Target, 2-aminomuconate deaminase from Mycobacteriaceae: MTISYSSPEVGYLDQTAFKKLGFTQNVWAGDTLYLSGIAPFTGGDPEFVVEGIGSMKEQAAFILDILLKLLEAEGLTYSNLVALTVYVTSSEEFFGVAPLLVEAFGDRAPTQTLVGVSELAHPEQRIEITAIAVRG

Starting antibody Fv: VH: QVQLQESGPGLVKPSQTLSLTCSFSGFPGTPSSVEIGWIRQPSGKGLEWLAHINHKDEINYNPSLKSRLTISKDTSKNQVSLKITSVTAADTAVYFCARIIVIFQVLLSWGQGTLVTVSS VL: DIQMTQSTSSLSASVGDRVTITCRASQSVDKKVNWYQQKPGKAVKLLIYWADDLVSGVPSRFSGSGSGTDYTLTISSLQQEDFATYFCQQEEDNRYTFGQGTKLEIK

Here is the predicted structure of the unmutated complex.
């Protein structure tokens, strides 16, 4: 089994953030792609700029856009997604955001787990999404 | 851009309480989410961290001064305050507030500082 | 607590010189050392964070390096506006400690 690592430059975090915080955005294990959780940020050198402050919907839209770009950097699309885990600071607020996921994934939606948490990495962050994709 | 401004009494008599205020503006989040630290510098000497308060109002004090320090946040006024009780001449210093970037634990934005002199 | 030592309290240099300022931690700090510039009457300015990352807007003549206990700030070609006091700083367990400072003066 071949394991490969990359953090594609797609208008997301600065490469410094990956190095300093010690994680990789995209990791292949054979035909399976594991993506680090995507937060609604840019920057990280050292200030993180939160996209969509005050709106989980705007944060989710940013995360979905970055997710697509990360998949495209690997020659994939949303249809290659098999699993999502969605972390939110409010489940009630998320149910109003769920139509964005329906629109993005259509008939080929991956599995989804919704988890409510007391906080995420940034005080203004309301949502984070991690994903697994496969070739094919 | 985040702007910080310290204000204080200038002159305080020994044994009194020193009260300082950090006013902030231009913060790109909810005011309660601001994270502020207090640092002081006696004349011709180095910088000494005093206290900080995070976005959840969790507080850390310099252990050597903990019994004399109180930090608090007033989000309705966009202010973070520090009190130091029972002051002596050793508390004469320039006092700074600074914004903390928690993920990297760095002091990114500093105020210009305010001089406080403890004298009879 | 971890102590940060700047063994040189004052340096004299001329415009155009290459200057190196050193900082030693009492134990390893995993490159989490930050550098600040202080001028009289002005807000302290963050230059470099986590040993070697230059803050956006800071001139490229500033650089940092180091690992373990030994860290340096370098100014490759000193400018008039660089005469100031420079501090290193680390954080461990929500406790911030600073070096004593190195004052850079005009020769």
């Amino acid at each position: 089994m071949t394991i490969s690592y990359s953090s594609p430059e797609v208008g997301y975090l600065d490469q410094t953030a990956f190095k300093k915080l010690g994680f990789t955005q995209n990791v292949w294990a054979g035909d399976t792609l594991y993506l680090s959780g995507i937060a609604p940020f840019t920057g990280g050198d050292p200030e993180f700029v939160v996209e969509g402050i005050g709106s989980m919907k705007e944060q989710a839209a940013f995360i979905l856009d970055i997710l697509l770009k990360l998949l495209e950097a690997e020659g994939l699309t949303y249809s290659n997604l098999v699993a999502l885990t969605v972390y939110v600071t409010s489940s009630e607020e998320f149910f109003g955001v769920a139509p964005l996921l329906v629109e993005a994934f259509g008939d080929r939606a991956p599995t989804q787990t919704l988890v409510g948490v007391s906080e995420l990495a940034h005080p203004e962050q309301r949502i984070e999404i991690t994903a697994i994709a496969v070739r094919g | 851009q985040v702007q910080l401004q310290e204000s204080g009494p200038g002159l305080v008599k020994p044994s009194q309480t020193l009260s300082l205020t950090c006013s902030f503006s231009g913060f790109p989040g909810t005011p309660s989410s601001v994270e502020i630290g207090w640092i002081r510098q006696p004349s011709g000497k180095g910088l000494e961290w005093l206290a900080h308060i995070n976005h959840k109002d969790e507080i850390n004090y310099n252990p050597s001064l903990k019994s004399r320090l109180t930090i608090s946040k007033d989000t309705s006024k966009n202010q973070v305050s520090l009190k130091i009780t029972s002051v002596t001449a050793a508390d004469t210093a320039v006092y700074f507030c600074a914004r903390i970037i928690v993920i990297f634990q760095v002091l990114l934005s500093w105020g210009q500082g305010t001089l406080v002199t403890v004298s009879s | 607590d971890i102590q940060m030592t700047q063994s040189t309290s004052s340096l004299s240099a001329s415009v155009g010189d290459r200057v190196t300022i050193t900082c030693r931690a009492s134990q390893s700090v995993d490159k989490k050392v930050n550098w600040y510039q202080q001028k009289p009457g002005k807000a302290v300015k963050l230059l470099i964070y986590w040993a070697d990352d230059l803050v956006s807007g800071v001139p490229s003549r500033f650089s940092g390096s180091g690992s373990g206990t030994d860290y340096t700030l370098t100014i490759s070609s000193l400018q008039q506006e660089d005469f100031a006091t420079y501090f290193c700083q680390q954080e461990e367990d929500n406790r911030y400690t600073f070096g004593q400072g190195t004052k850079l003066e005009i020769k």

The site combines the target's helical Thr16, Lys20 and Leu21 with two loop stretches, Gly44 to Phe48 and Glu119 to Glu124. Antibody residues carry H: (heavy) or L: (light) and are numbered sequentially along each chain; unprefixed residues belong to the target. All structures and binding effects here are computed predictions, not experimental measurements. Each design is made from, and compared with, the best so far, called the baseline.

## Design 1

Q: Do H:Thr30Lys and L:Asp52Tyr together hurt predicted binding?

A: Yes, they are predicted to hurt it. In the baseline, H:Thr30 in CDR-H1 makes a backbone hydrogen bond with Glu124, and L:Asp52 in CDR-L2 forms a salt bridge with Lys20. The variant cannot be placed reliably, so its contacts are unknown. Removing the negative charge beside Lys20 may contribute, but neither mutation is tested alone.

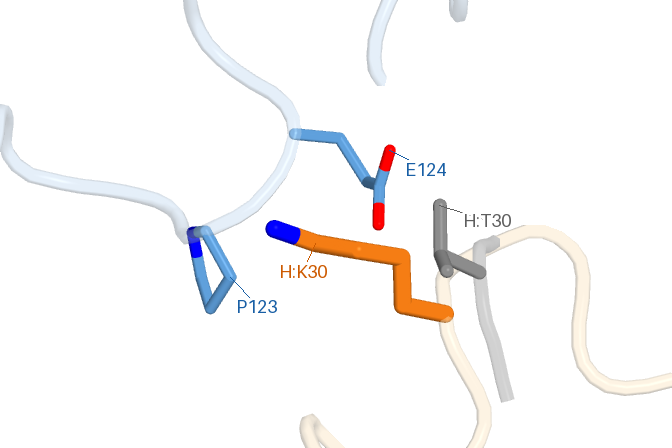
H:Thr30Lys near target Pro123 and Glu124, with the old side chain gray, the new one orange and target residues blue. Only one of the repeated predictions is pictured each time, with dashes for its possible hydrogen bonds; the text follows the consensus of the predictions, so the two can differ.

## Design 2

Q: Plainly, does L:Asp53Gln help or harm modelled binding?

A: It harms modelled binding greatly. L:Asp53 in CDR-L2 rests against Thr16 and Lys20 and pairs with the lysine's charge, though it also lies near the negative Asp45. Glutamine is neutral and longer, and may fit poorly here, but the modelled complex is too uncertain to show this.

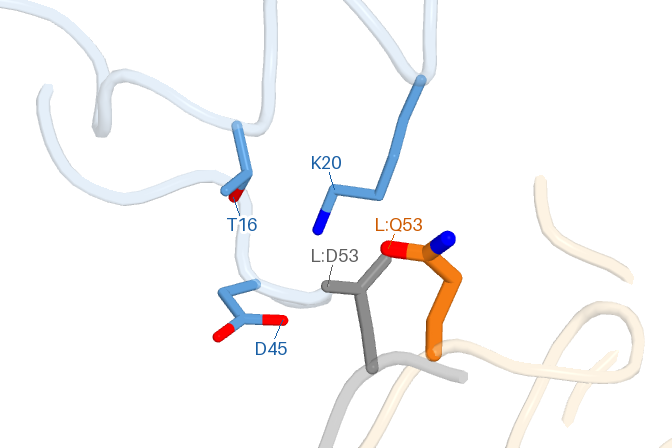
L:Asp53Gln with target Thr16, Lys20 and Asp45.

## Design 3

Q: Could L:Trp50Glu weaken the interaction with the target?

A: Yes, it is predicted to weaken it severely. L:Trp50 in CDR-L2 lies against Lys20 and shares a backbone hydrogen bond with it. Glutamate could in principle pair with lysine, yet no dependable arrangement emerges. The broad ring probably offers the lysine a packing surface that a charge cannot replace.

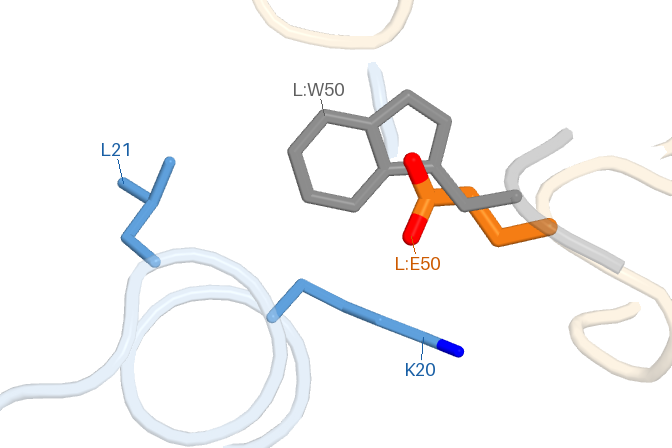
L:Trp50Glu beside target Lys20 and Leu21.

## Design 4

Q: Relative to the baseline, is H:Phe104Met expected to bind more tightly or more loosely?

A: Much more loosely, by prediction. H:Phe104 in CDR-H3 touches Lys20, Leu21, Pro46 and Phe48, spanning the helix and a neighboring loop. Methionine's position is unresolved. Since it is also hydrophobic, the result suggests that this patch favors the shape and rigidity of an aromatic ring.

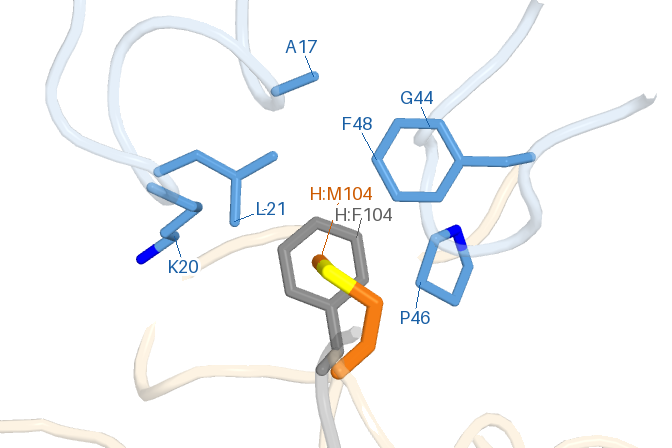
H:Phe104Met among target Lys20, Leu21, Pro46 and Phe48.

## Design 5

Q: Does H:Arg99Asn hurt predicted binding?

A: Yes, predicted binding suffers. H:Arg99 in CDR-H3 forms a salt bridge with Glu47, whereas the shorter, neutral asparagine keeps no stable contact with the target. Elsewhere, L:Asp53 no longer sits close to the like-charged Asp45. The lost bridge may outweigh that relief in this design, though that does not make arginine indispensable.

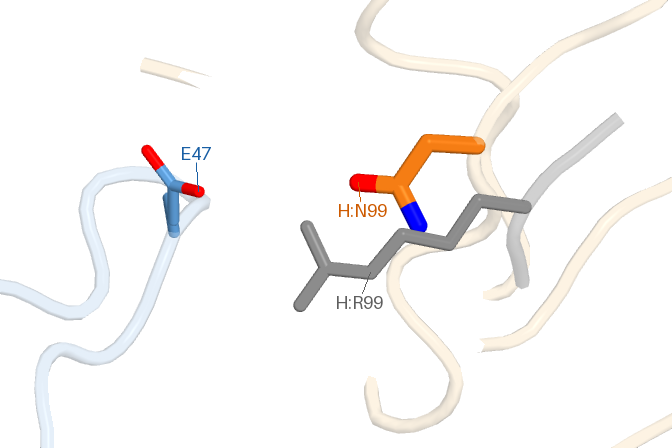
H:Arg99Asn with target Glu47.

## Design 6

Q: Does L:Asp53His help or harm computed binding?

A: It harms computed binding. Histidine packs against and hydrogen-bonds to both Thr16 and Asp45, but gives up aspartate's packing and salt bridge with Lys20. A polar link to Lys20 may be worth more at this position than the new bonds.

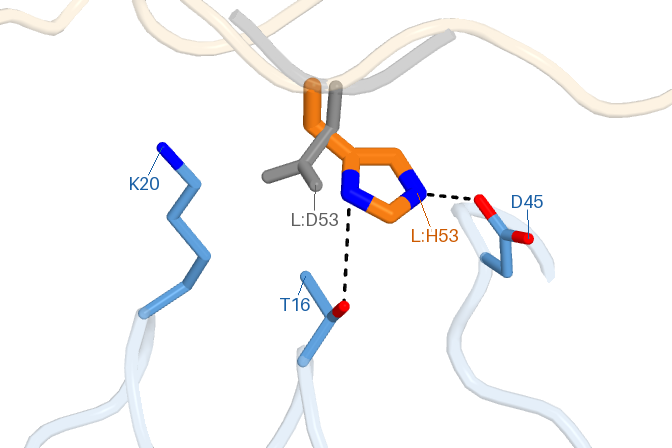
L:Asp53His near target Thr16, Lys20 and Asp45.

## Design 7

Q: Could H:Leu108His with L:Trp50Glu weaken the interaction?

A: Yes, a large weakening is predicted. The baseline sets H:Leu108 of CDR-H3 against Glu47 and L:Trp50 against Lys20, and neither replacement can be located with confidence. L:Trp50Glu alone is already very damaging and could account for the result, leaving the histidine's effect unknown.

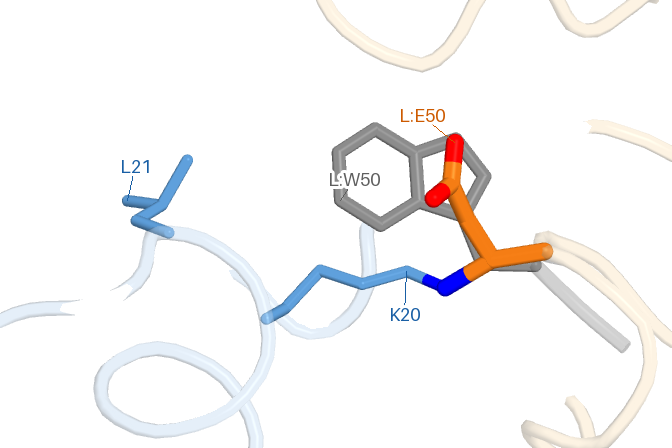
L:Trp50Glu with target Lys20 and Leu21.

## Design 8

Q: Is the variant with H:Ser33Ile and H:Arg99Lys predicted to be tighter or looser than the baseline?

A: Looser, in the model. H:Ser33 in CDR-H1 touches Pro123 and hydrogen-bonds to Glu124, while H:Arg99 pairs with Glu47. Isoleucine lacks serine's hydroxyl, and lysine keeps arginine's charge with less reach. Either could matter, and there is no trustworthy structure to consult.

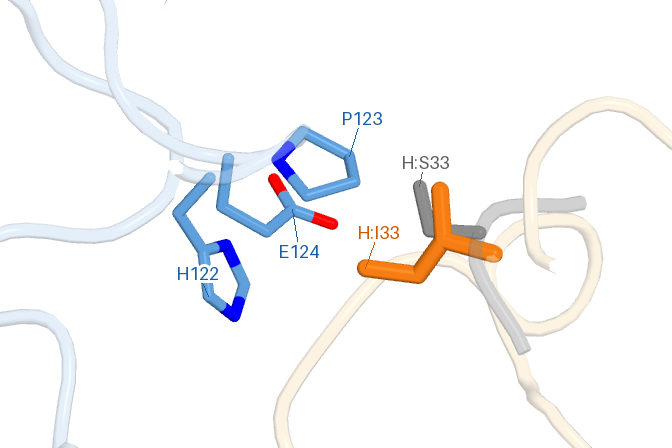
H:Ser33Ile beside target His122, Pro123 and Glu124.

## Design 9

Q: Do H:Ile103Phe and L:Tyr49Leu hurt modelled binding?

A: Yes, modelled binding drops sharply. H:Ile103 in CDR-H3 nestles against Leu21 and Phe48. The framework residue L:Tyr49 contacts Asp45 and Pro46 and hydrogen-bonds to the aspartate. The new contacts are uncertain: phenylalanine might crowd its patch, and leucine's side chain cannot hydrogen-bond, but their effects cannot be separated.

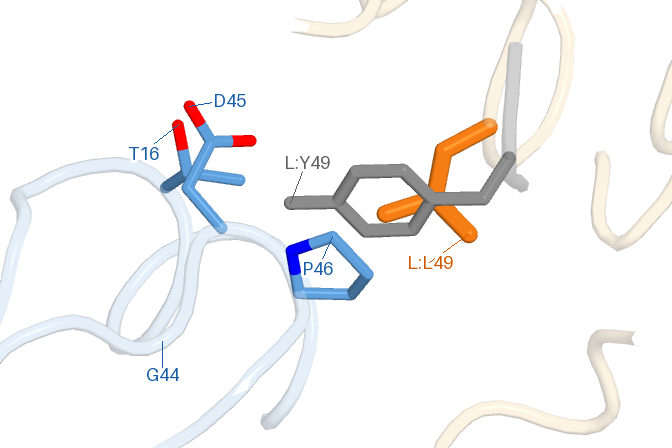
L:Tyr49Leu with target Thr16, Gly44, Asp45 and Pro46.

## Design 10

Q: Plainly, do H:Ile59Lys and H:Asn60Tyr help or harm predicted binding?

A: They help predicted binding, and both enter the baseline. Neither CDR-H2 position touches the target consistently, before or after. Elsewhere, H:Ser33 gains packing against Glu124. An indirect effect on the neighboring loop is possible, but the contacts do not establish a cause or single out either mutation.

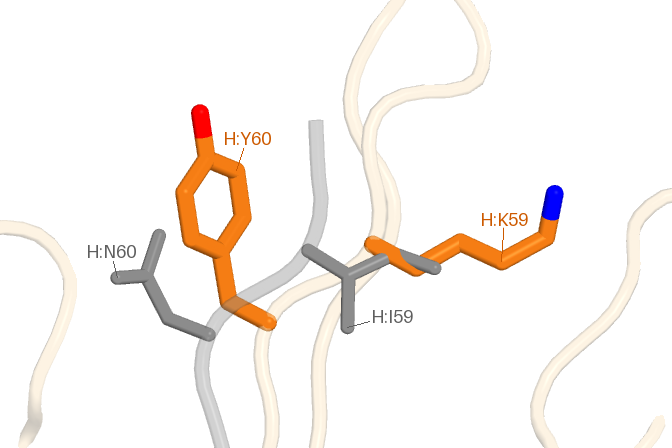
H:Ile59Lys and H:Asn60Tyr, with no target residue close enough to draw.

## Design 11

Q: Could H:Thr30Asn with L:Tyr49His weaken the interaction?

A: Unlikely; predicted binding stays similar, and the baseline stands. H:Asn30 keeps the backbone hydrogen bond with Glu124 but loses a further bond that threonine makes in this baseline. L:His49 still touches Pro46 and trades Asp45 for packing and a hydrogen bond with Lys20. H:Ser33 also loses its hold on Glu124, and H:Ile103 its contact with Leu21. The new link to Lys20 may offset these losses.

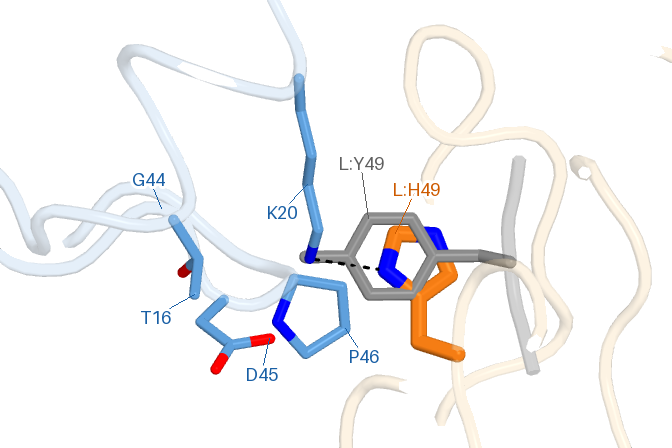
L:Tyr49His among target Thr16, Lys20, Asp45 and Pro46.

## Design 12

Q: Relative to the baseline, is L:Asp53Ser modelled as a tighter or a looser binder?

A: Tighter, by prediction, and the mutation is carried forward. Serine replaces aspartate's salt bridge with a hydrogen bond to Lys20 and drops the packing against Thr16 and Lys20. Taken with glutamine and histidine, this suggests a preference for a short side chain that engages Lys20. Being neutral may also help near the acidic Asp45.

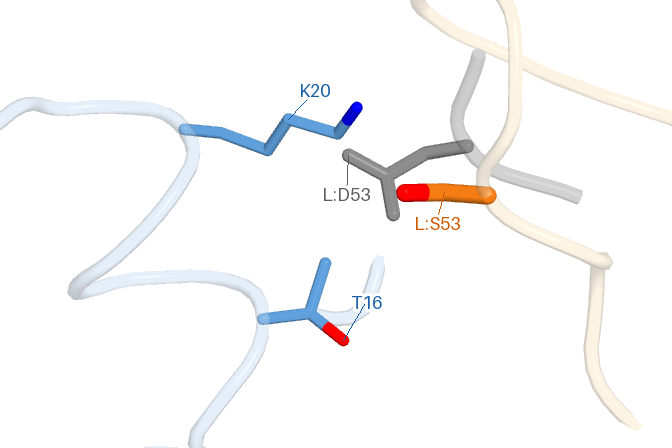
L:Asp53Ser beside target Thr16 and Lys20.

## Design 13

Q: Does H:Val102Ile hurt computed binding?

A: No, computed binding is essentially unchanged, and valine stays. Both side chains at this CDR-H3 position lie against His122 and Pro123. Isoleucine's extra carbon finds no new partner, so valine seems large enough.

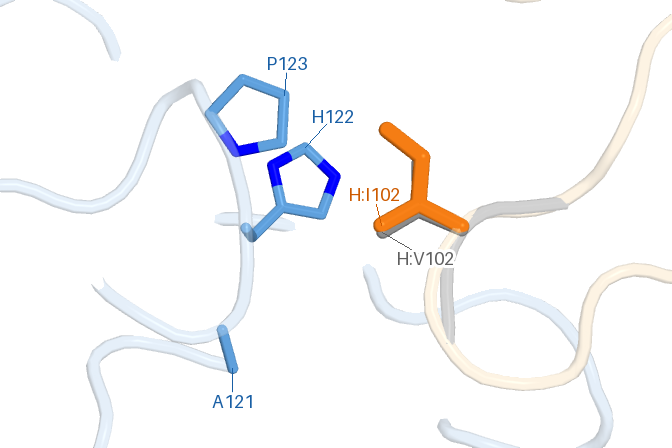
H:Val102Ile with target Ala121, His122 and Pro123.

## Design 14

Q: Does H:His55Trp help or harm predicted binding?

A: Neither, really; the prediction is about level, so histidine remains. H:His55 in CDR-H2 touches Pro123. Tryptophan keeps that contact and reaches Glu119, against which H:Lys56 now packs as well. Extra packing on a charged, flexible side chain may be worth little.

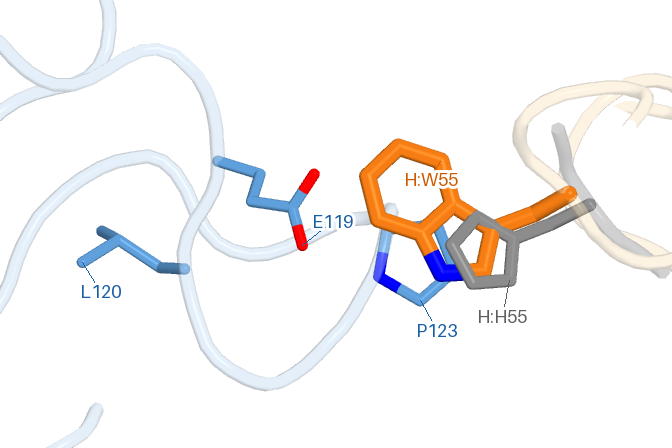
H:His55Trp near target Glu119, Leu120 and Pro123.

## Design 15

Q: Could H:Ser33Asn with H:Arg99Leu weaken the interaction?

A: Unlikely; it is expected to stay similar, and neither mutation is kept. H:Asn33 preserves the Pro123 contact and the Glu124 hydrogen bond but no longer packs against Glu124, to which H:Thr30 also loses a hydrogen bond. H:Leu99 gives up the Glu47 salt bridge without a lasting replacement. The contacts do not explain why this is tolerated, but the bridge appears dispensable in this setting.

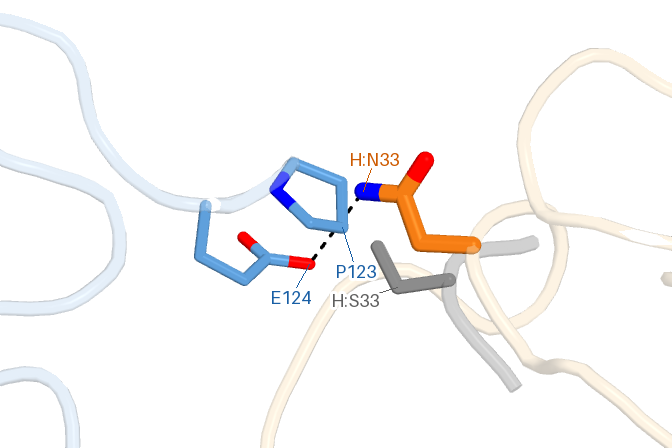
H:Ser33Asn beside target Pro123 and Glu124.

## Design 16

Q: Is H:Gln105Arg expected to make a tighter or a looser binder than the baseline?

A: Tighter, in the model, and it joins the baseline. Neither glutamine nor arginine at this CDR-H3 position holds a persistent target contact. Nearby, H:Leu108 regains the packing against Glu47 seen in the starting design. Arginine might adjust the loop or complement the acidic site from a distance, but both ideas are inferences.

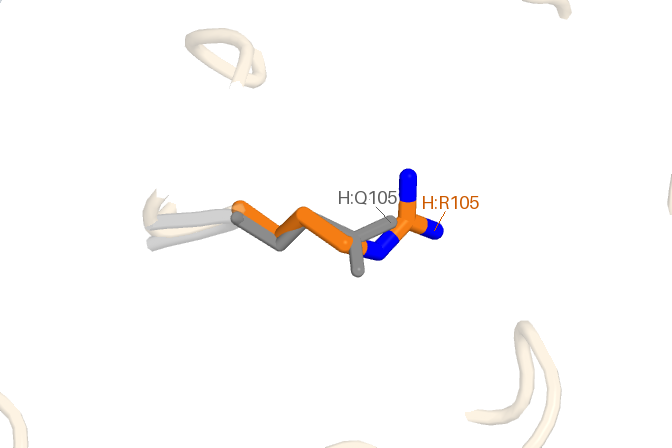
H:Gln105Arg, with no target residue near enough to show.

## The resulting design

The best design overall carries H:Ile59Lys, H:Asn60Tyr, H:Gln105Arg and L:Asp53Ser: VH: QVQLQESGPGLVKPSQTLSLTCSFSGFPGTPSSVEIGWIRQPSGKGLEWLAHINHKDEKYYNPSLKSRLTISKDTSKNQVSLKITSVTAADTAVYFCARIIVIFRVLLSWGQGTLVTVSS VL: DIQMTQSTSSLSASVGDRVTITCRASQSVDKKVNWYQQKPGKAVKLLIYWADSLVSGVPSRFSGSGSGTDYTLTISSLQQEDFATYFCQQEEDNRYTFGQGTKLEIK

It is predicted to bind far better than the starting antibody, and its interface is modelled with confidence.

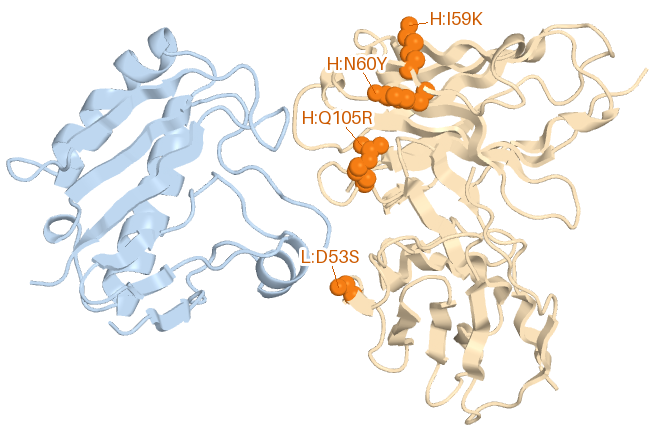
The whole final complex, with the target pale blue, the antibody pale orange and side chains that differ from the start as orange spheres.

## What this target wants

The predictions favor a hydrophobic CDR-H3 at the center: aromatic H:Phe104 across Lys20, Leu21, Pro46 and Phe48, H:Ile103 beside it, and valine or isoleucine at H:102 against His122 and Pro123. Around Lys20, they favor the ring of L:Trp50 and a small polar residue at L:53, with serine the best of those tried. L:Asp52 supplies a salt bridge there, and L:Tyr49 bonds to Asp45.

The target's glutamates meet polar or positive partners: H:Thr30 and H:Ser33 at Glu124, H:Lys56 at Glu119, and H:Arg99 at Glu47, although that last pairing is not always needed. Outside direct contact, the predictions favor H:Arg105 and the combination of H:Lys59 with H:Tyr60.

They argue against glutamate at L:50, methionine at H:104, asparagine at H:99, and glutamine or histidine at L:53. The pairs H:Thr30Lys with L:Asp52Tyr, H:Ser33Ile with H:Arg99Lys, and H:Ile103Phe with L:Tyr49Leu are also disfavored, though no member can be blamed alone.